# Design review: a minibinder against a cupin domain protein

The site on this cupin domain protein from Pseudomonadota poses a mixed chemical problem. An extended strand offers backbone groups that need hydrogen-bond partners, while the surrounding surface interleaves nonpolar and charged side chains. A 91-residue minibinder has to accommodate both.

Target sequence: MNALHRRLATFLIFSLLLPLVASAQDGSTRTILNRADLPGAPGMEVISSILEVQPGATVPRHFHNGIESGYALEGATIQLPGKEPQLMATGAPIWNLPGIFHGGFKVIGPKPLKLYTVHVVDKSKPLFDGVERTK

Starting binder: SDYDDLKRPASGVKNDDGTFTFTNDDDEDKTLTIKFDTDVSDYDSANVYSYKEDGEIKFIVFFFDGDNQKSVTINDDDVKEALKELLDVYE

This is the structural model for those sequences.
């Protein structure tokens, strides 16, 4: 009679299916303060927000489907590609017309850029918009 | 124009483990699951956009919690290459 008490030491190799891990730099945070339909202009809304952009982060080139008006609550040094760094001063006004590209800058720091912005925009379209292209 | 615009997004949905699965808007079989090394636990959905800056394709991810938004930029080259495949973009 054979005693079958030999325990096979079974290594349970768990195959870990690890997700792709992104090393990511914090960019911006937009906190919506108010949002309302614009009376007398069907399909338009007004959005007020605080945008904070961290040092080293890029605000990509983009446009809005309406007007952006705002004010730099806390200014910062910014840099467009291939250009000298420039100051966006605390108190600087922000004015971007519908469909007009803006942004495309990096915040140099060391302080974050902090903006109060009001967008008056088409509700049916994304707030942060851009023309697809690859050239 | 010397500056390239944001390309059409891939939409991302948060999974139970806190990762996000992005789906190509034009090809529902093309997906990519990403774990972000920054705190995005408050957000339930995302969009990834590509853009071109100084001849280089770059990526920004916007996370959404209703009206609130957060963005991050992607620094990892392996993730950038996976996103190029997801979005069908090339340098």
């Amino acid at each position: 009679m054979n005693a079958l008490h030999r325990r096979l030491a079974t290594f349970l190799i768990f195959s870990l299916l690890l997700p792709l891990v992104a090393s990511a730099q914090d960019g911006s945070t937009r906190t919506i303060l108010n949002r309302a339909d614009l009376p007398g202009a069907p399909g338009m809304e007004v959005i007020s927000s605080i945008l904070e952009v961290q040092p080293g982060a890029t605000v990509p080139r983009h446009f809005h489907n309406g007007i952006e008006s705002g004010y730099a609550l806390e200014g910062a040094t910014i840099q467009l590609p291939g250009k000298e760094p420039q100051l966006m001063a605390t108190g600087a006004p922000i004015w971007n017309l519908p469909g007009i590209f803006h942004g495309g800058f990096k915040v140099i720091g060391p302080k974050p850029l902090k903006l109060y912005t009001v967008h008056v925009v088409d509700k049916s379209k994304p707030l942060f918009d851009g023309v697809e292209r690859t050239k | 124009s010397d500056y390239d615009d944001l390309k059409r997004p891939a939409s991302g949905v948060k999974n139970d483990d806190g990762t996000f699965t992005f789906t190509n808007d034009d090809d529902e079989d093309k997906t990519l699951t990403i774990k972000f090394d920054t705190d995005v636990s408050d957000y339930d959905s995302a969009n990834v956009y590509s853009y071109k800056e100084d001849g280089e394709i770059k990526f920004i991810v916007f996370f959404f919690d209703g009206d609130n938004q957060k963005s991050v930029t992607i620094n990892d080259d392996d993730v950038k290459e996976a996103l190029k495949e997801l979005l069908d973009v090339y340098e």

All structures and outcomes here are model predictions, not measurements. Each trial makes swaps in the binder and is compared with the parent, the best design so far.

## 1. Asp54Asn and Ser71Leu

Asp54Asn with Ser71Leu comes out far behind in the prediction. In the parent, binder Ser71 hydrogen-bonds to target Gly27 and Ser28, while loop residue Asp54 only grazes target Pro81. The variant cannot be placed reliably. A bulky leucine may disrupt the strand pairing, but neither swap is tested alone.

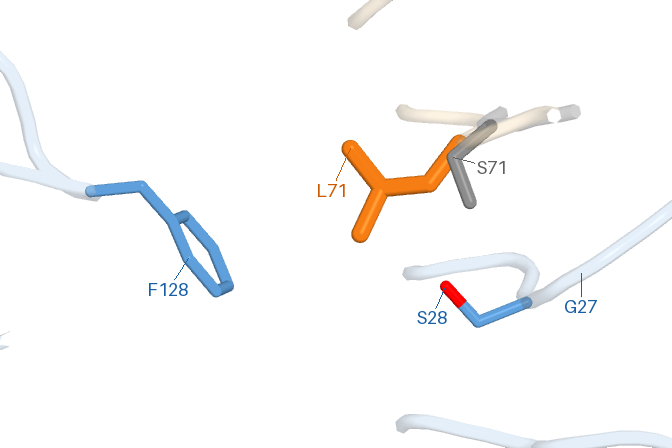
Ser71Leu, with the old side chain in gray, the new one in orange, and target Gly27, Ser28 and Phe128 in blue. Here and below, any dashes link polar atoms that lie close in one sampled model; the discussion ignores those that don't recur across predictions.

## 2. Lys35Glu and Gln69Phe

For Lys35Glu with Gln69Phe, the predicted effect is strongly positive, and this design becomes the parent. Both strand positions keep their backbone hydrogen bonds as the pose shifts. Where binder Gln69 meets only target Arg30, phenylalanine also reaches target Ser28, Thr29, Leu51 and Phe128. Covering that partly nonpolar patch plausibly drives the gain, though this trial cannot separate the swaps.

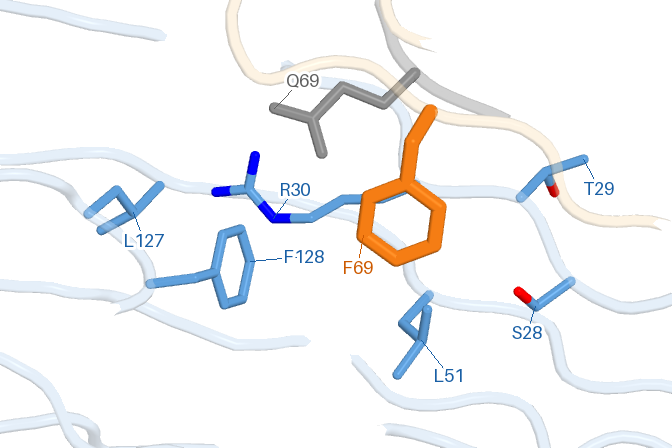
Gln69Phe with target Ser28, Thr29, Arg30, Leu51 and Phe128.

## 3. Arg8Tyr and Thr73Asp

The variant carrying Arg8Tyr and Thr73Asp is predicted to bind worse. In the binder's N-terminal loop, tyrosine removes a positive charge near target Arg133 but loses contact with target Glu132. Binder position 73 keeps its backbone bond to target Gln25. The contacts do not reveal which swap is responsible.

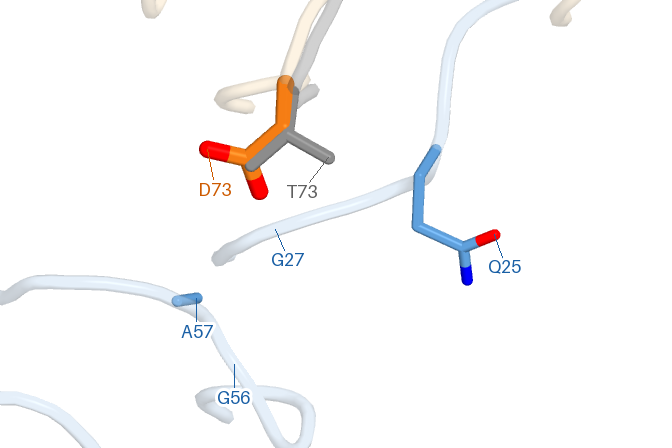
Thr73Asp with target Gln25, Gly27, Gly56 and Ala57.

## 4. Leu6Phe

Leu6Phe leaves the prediction about level, so the parent stays. The binder's loop leucine touches target Thr58 and Pro60, and phenylalanine keeps only Pro60. The larger ring apparently finds nothing extra to cover.

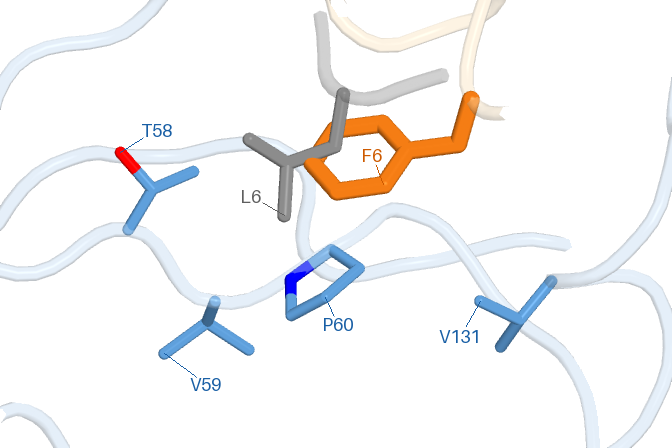
Leu6Phe with target Thr58, Val59, Pro60 and Val131.

## 5. Asp67Ser

Asp67Ser has a negative predicted effect. In the parent, this loop aspartate forms a salt bridge with target Arg35. Serine substitutes a hydrogen bond and touches target Ile32 instead of Leu127. A neutral hydroxyl seems a poorer partner for the arginine than a carboxylate.

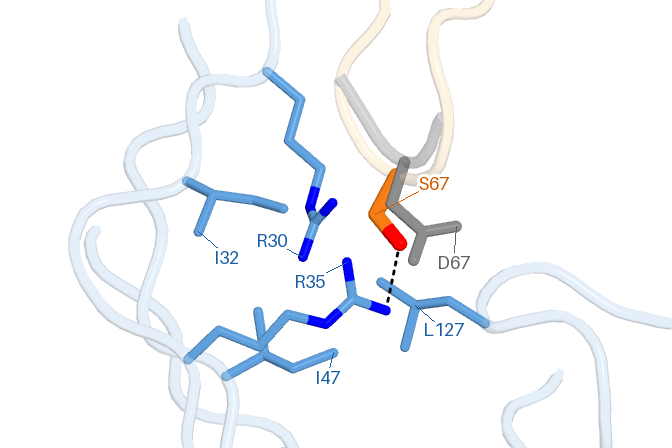
Asp67Ser with target Arg30, Ile32, Arg35 and Leu127.

## 6. Leu6Ile and Phe69Gln

With Leu6Ile and Phe69Gln, the design is predicted to bind far worse. Binder Ile6 has no persistent contact, and Gln69 retains target Arg30 but lets go of target Ser28, Thr29, Leu51 and Phe128. This mirrors trial 2 and suggests that the ring matters, although isoleucine may add to the loss.

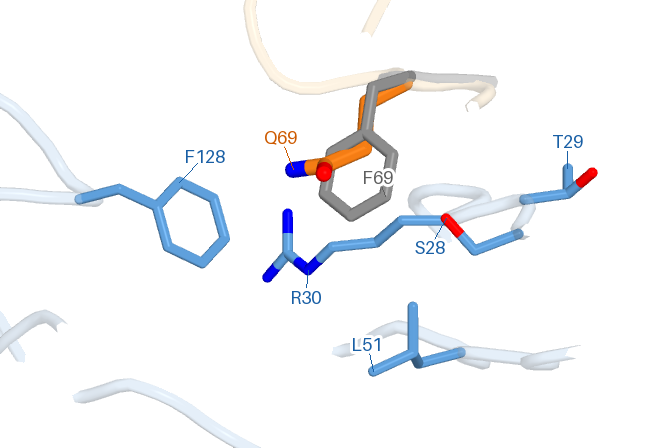
Phe69Gln with target Ser28, Thr29, Arg30, Leu51 and Phe128.

## 7. Glu35Gln

Glu35Gln makes essentially no predicted difference. Either binder residue pairs its backbone with target Leu20 and Ala22 and rests against target Val21. Such contacts need no charge, which probably explains the tolerance.

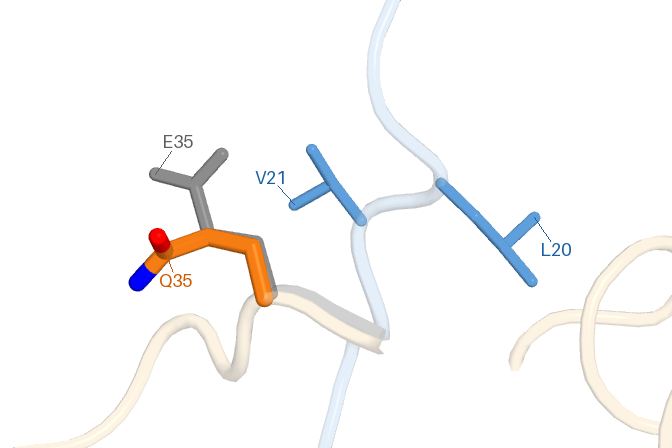
Glu35Gln with target Leu20 and Val21.

## 8. Arg8Tyr and Glu35Lys

Together, Arg8Tyr and Glu35Lys come out about even with the parent in the prediction. Binder Lys35 preserves the strand pairing, while Tyr8 touches target Val131 and hydrogen-bonds to target Arg133. Unless their effects cancel, both swaps are close to neutral. That points to Gln69Phe as the source of the gain in trial 2, and to Thr73Asp as the liability in trial 3.

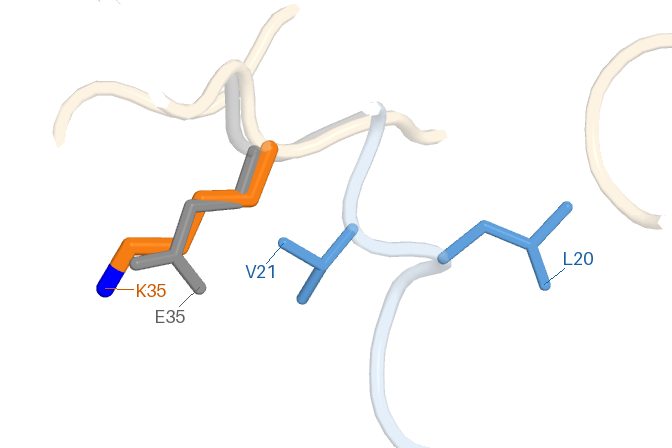
Glu35Lys with target Leu20 and Val21.

## 9. Lys7Met and Ile34Lys

Combining Lys7Met and Ile34Lys has a strongly negative predicted effect. In the parent, binder Lys7 merely brushes target Glu132, and Ile34 has only marginal contact with target Leu20 and Ala22. No dependable pose emerges for the variant. A charge replacing the nonpolar strand residue might disturb the binder's own packing, but the contacts cannot establish this.

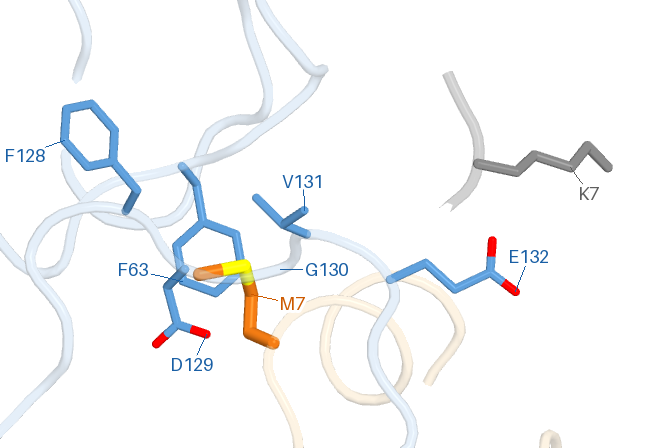
Lys7Met, with the variant laid onto the parent's pose, near target Phe128, Val131 and Glu132.

## 10. Thr73Asp and Asn75Asp

Thr73Asp plus Asn75Asp falls far behind in the prediction. The parent's Thr73 and Asn75 make backbone bonds to target Gln25 and Ser23, respectively, whereas the variant's placement is uncertain. Adding carboxylates beside the binder's already acidic Asp76 to Asp78 stretch may destabilize this end of the pairing.

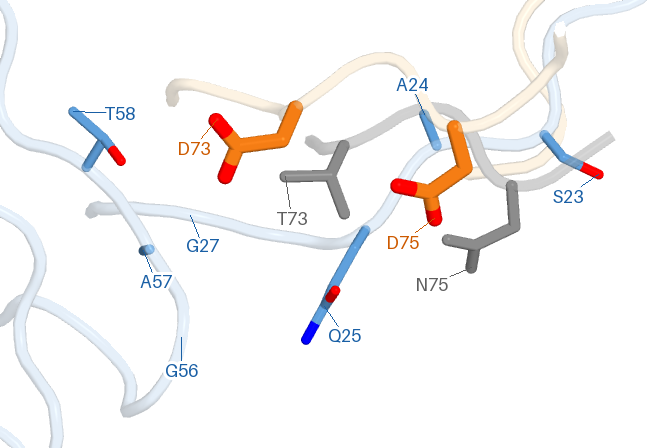
Thr73Asp and Asn75Asp with target Ser23, Ala24 and Gln25.

## 11. Leu6Thr and Asp67Val

Leu6Thr and Asp67Val give a design predicted to bind much worse. Binder Thr6 loses the leucine's hold on target Thr58 and Pro60. Binder Val67 lies against target Ile32 and Leu127 but cannot form the salt bridge to target Arg35. That loss echoes trial 5, though either swap could contribute.

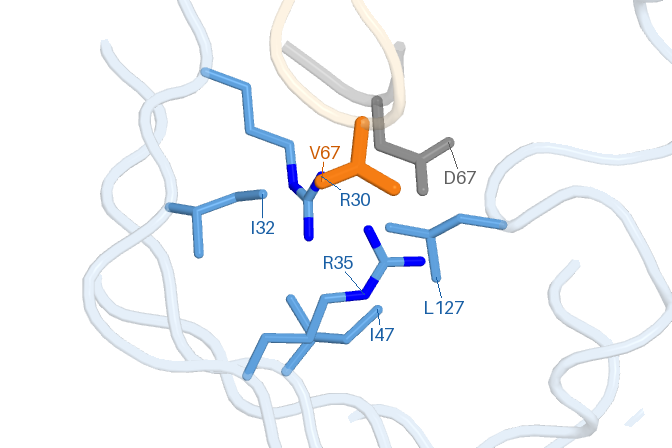
Asp67Val with target Arg30, Ile32, Arg35 and Leu127.

## 12. Phe69Glu and Thr73Lys

Pairing Phe69Glu with Thr73Lys puts the design far behind in the prediction. Binder Glu69 gains a salt bridge to target Arg30 but gives up the ring's other neighbors, including target Leu51 and Phe128. Binder Lys73 keeps the backbone bond to target Gln25. The charge pair seems unable to replace nonpolar burial, although the lysine's share is unknown.

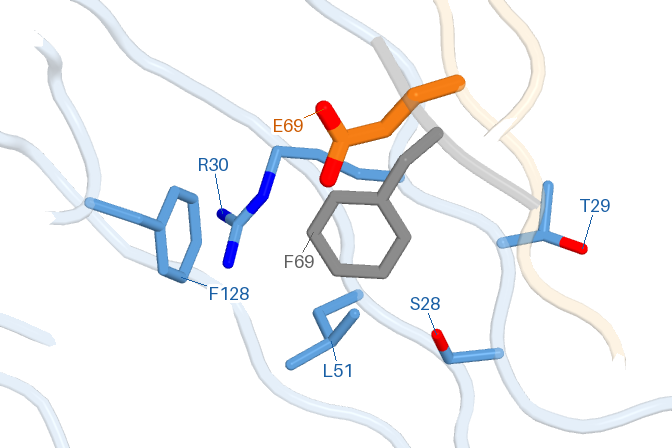
Phe69Glu with target Arg30, Leu51 and Phe128.

## 13. Asp25Phe

Asp25Phe is predicted to bind about as well as the parent and is not kept. The binder's loop aspartate scarcely reaches target Arg133. Phenylalanine rests against that arginine, and binder Asp26 gains a salt bridge to it. These added contacts bring no evident benefit.

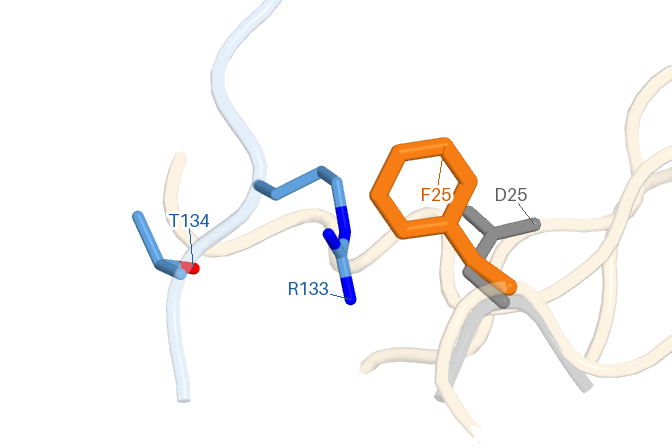
Asp25Phe with target Arg133 and Thr134.

## 14. Glu35Gln and Glu53Asp

For Glu35Gln with Glu53Asp, the predicted effect is roughly neutral. Binder position 35 again keeps its contacts, and the shorter acid at strand position 53 still forms a salt bridge with target Lys106. Either length appears adequate there.

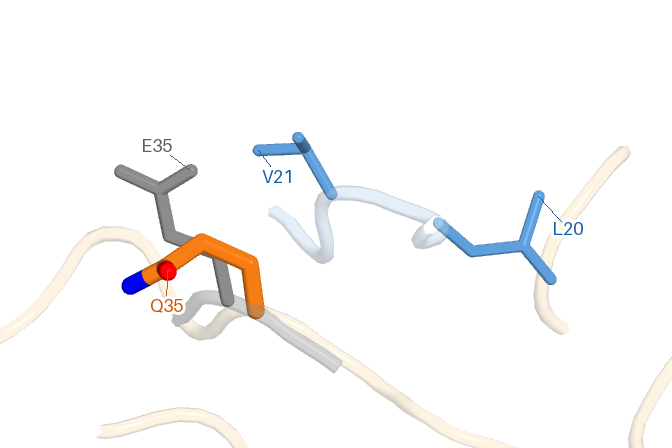
Glu35Gln beside target Leu20 and Val21.

## 15. Asp4Leu

Asp4Leu comes out ahead in the prediction and is carried forward. The binder's loop aspartate only skims target Pro81, while leucine settles against target Pro81 and Gly104. A nonpolar side chain likely suits the proline ring and avoids the cost of stripping water from a carboxylate. The gain comes even though binder Leu6 loses target Thr58.

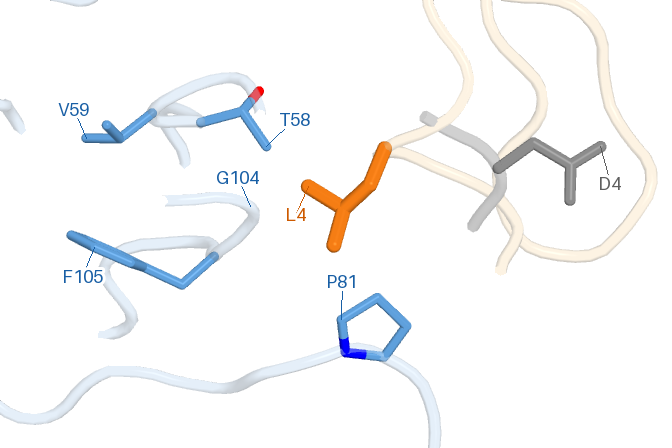
Asp4Leu, with the old binder laid onto the new pose, near target Thr58, Pro81, Gly104 and Phe105.

## 16. Tyr3Glu and Asp25Val

With Tyr3Glu and Asp25Val, the design is predicted to bind better and becomes the parent. Binder Tyr3 contacts target Thr58, Gln79, Pro81, Phe105 and Lys106, of which glutamate keeps only Pro81. Binder position 25 has no lasting contact before or after. Meanwhile, binder Leu4 gains target Thr58, and binder Asp5 gains a salt bridge to target Arg61. The loop may sit more favorably, but the swapped residues' own contacts do not explain the result, and neither swap can take sole credit.

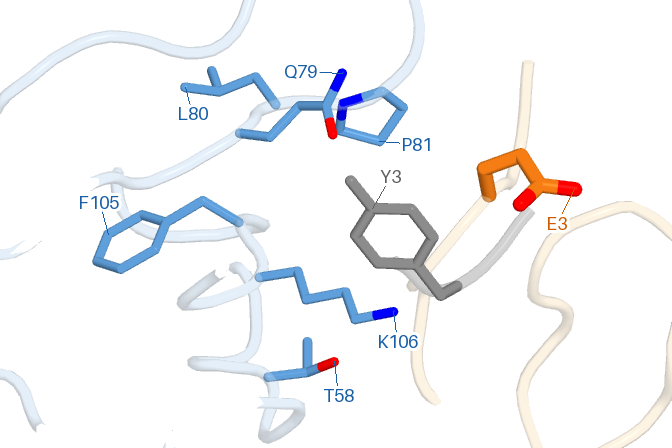
Tyr3Glu with target Thr58, Gln79, Pro81, Phe105 and Lys106.

## 17. Asn75Lys and Asp76Asn

Asn75Lys with Asp76Asn ends about level in the prediction, so the parent stands. Both binder loop residues previously meet only target Ser23. Lysine adds contact with target Ala24 and Gln25, while asparagine touches target Ala22 and hydrogen-bonds to the backbone of target Val21 and Ser23. The new interactions may simply replace those with water.

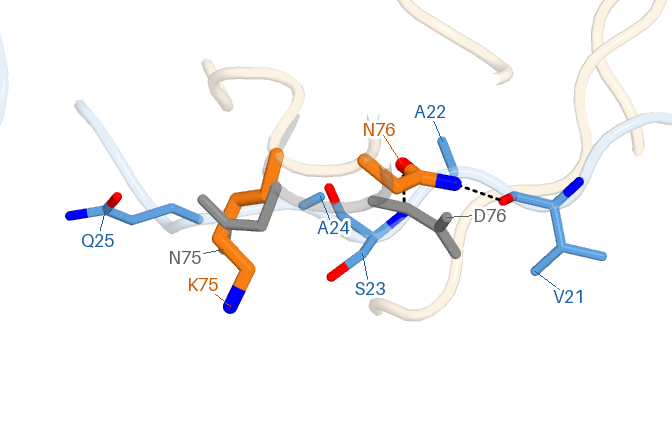
Asn75Lys and Asp76Asn with target Val21 through Gln25.

## The resulting design

The best design is that of trial 16. It carries Tyr3Glu, Asp4Leu, Asp25Val, Lys35Glu and Gln69Phe, has a confidently modelled interface, and is predicted to bind far better than the start.

Final binder: SDELDLKRPASGVKNDDGTFTFTNVDDEDKTLTIEFDTDVSDYDSANVYSYKEDGEIKFIVFFFDGDNFKSVTINDDDVKEALKELLDVYE

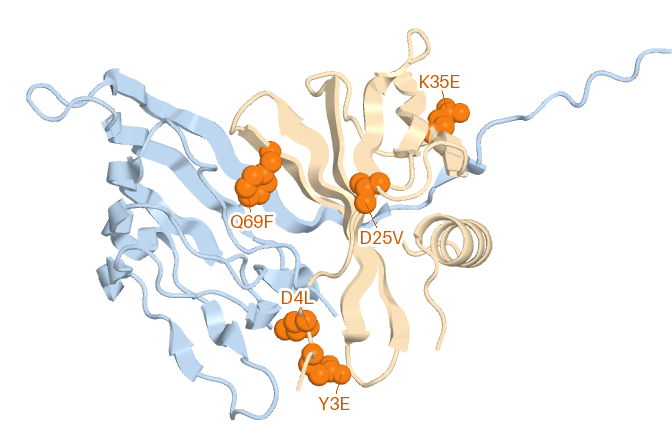
The whole final complex, with the target in pale blue, the binder in pale orange, and side chains that differ from the start as orange spheres.

## What this target wants

The predictions favor a binder that pairs its backbone along target Leu20 to Arg30, using binder positions 33, 35 and 37 on one segment and 69, 71, 73 and 75 on another. On that framework, they favor phenylalanine at 69 against target Leu51 and Phe128, an acid at 67 facing target Arg35, and nonpolar leucine at 4 beside target Pro81. Single swaps support the last two, while the case for phenylalanine rests on consistent paired swaps.

Binder position 35 accepts glutamate, glutamine or lysine, 53 accepts either acid, and 6 accepts leucine or phenylalanine. Extra contacts from 25, 75 and 76 bring no clear predicted gain.

The predictions argue against a polar residue at 69 or a neutral one at 67. Leucine at 71, lysine at 34, aspartate at 73 or 75, and beta-branched residues at 6 also deserve caution, though each appears only alongside another swap.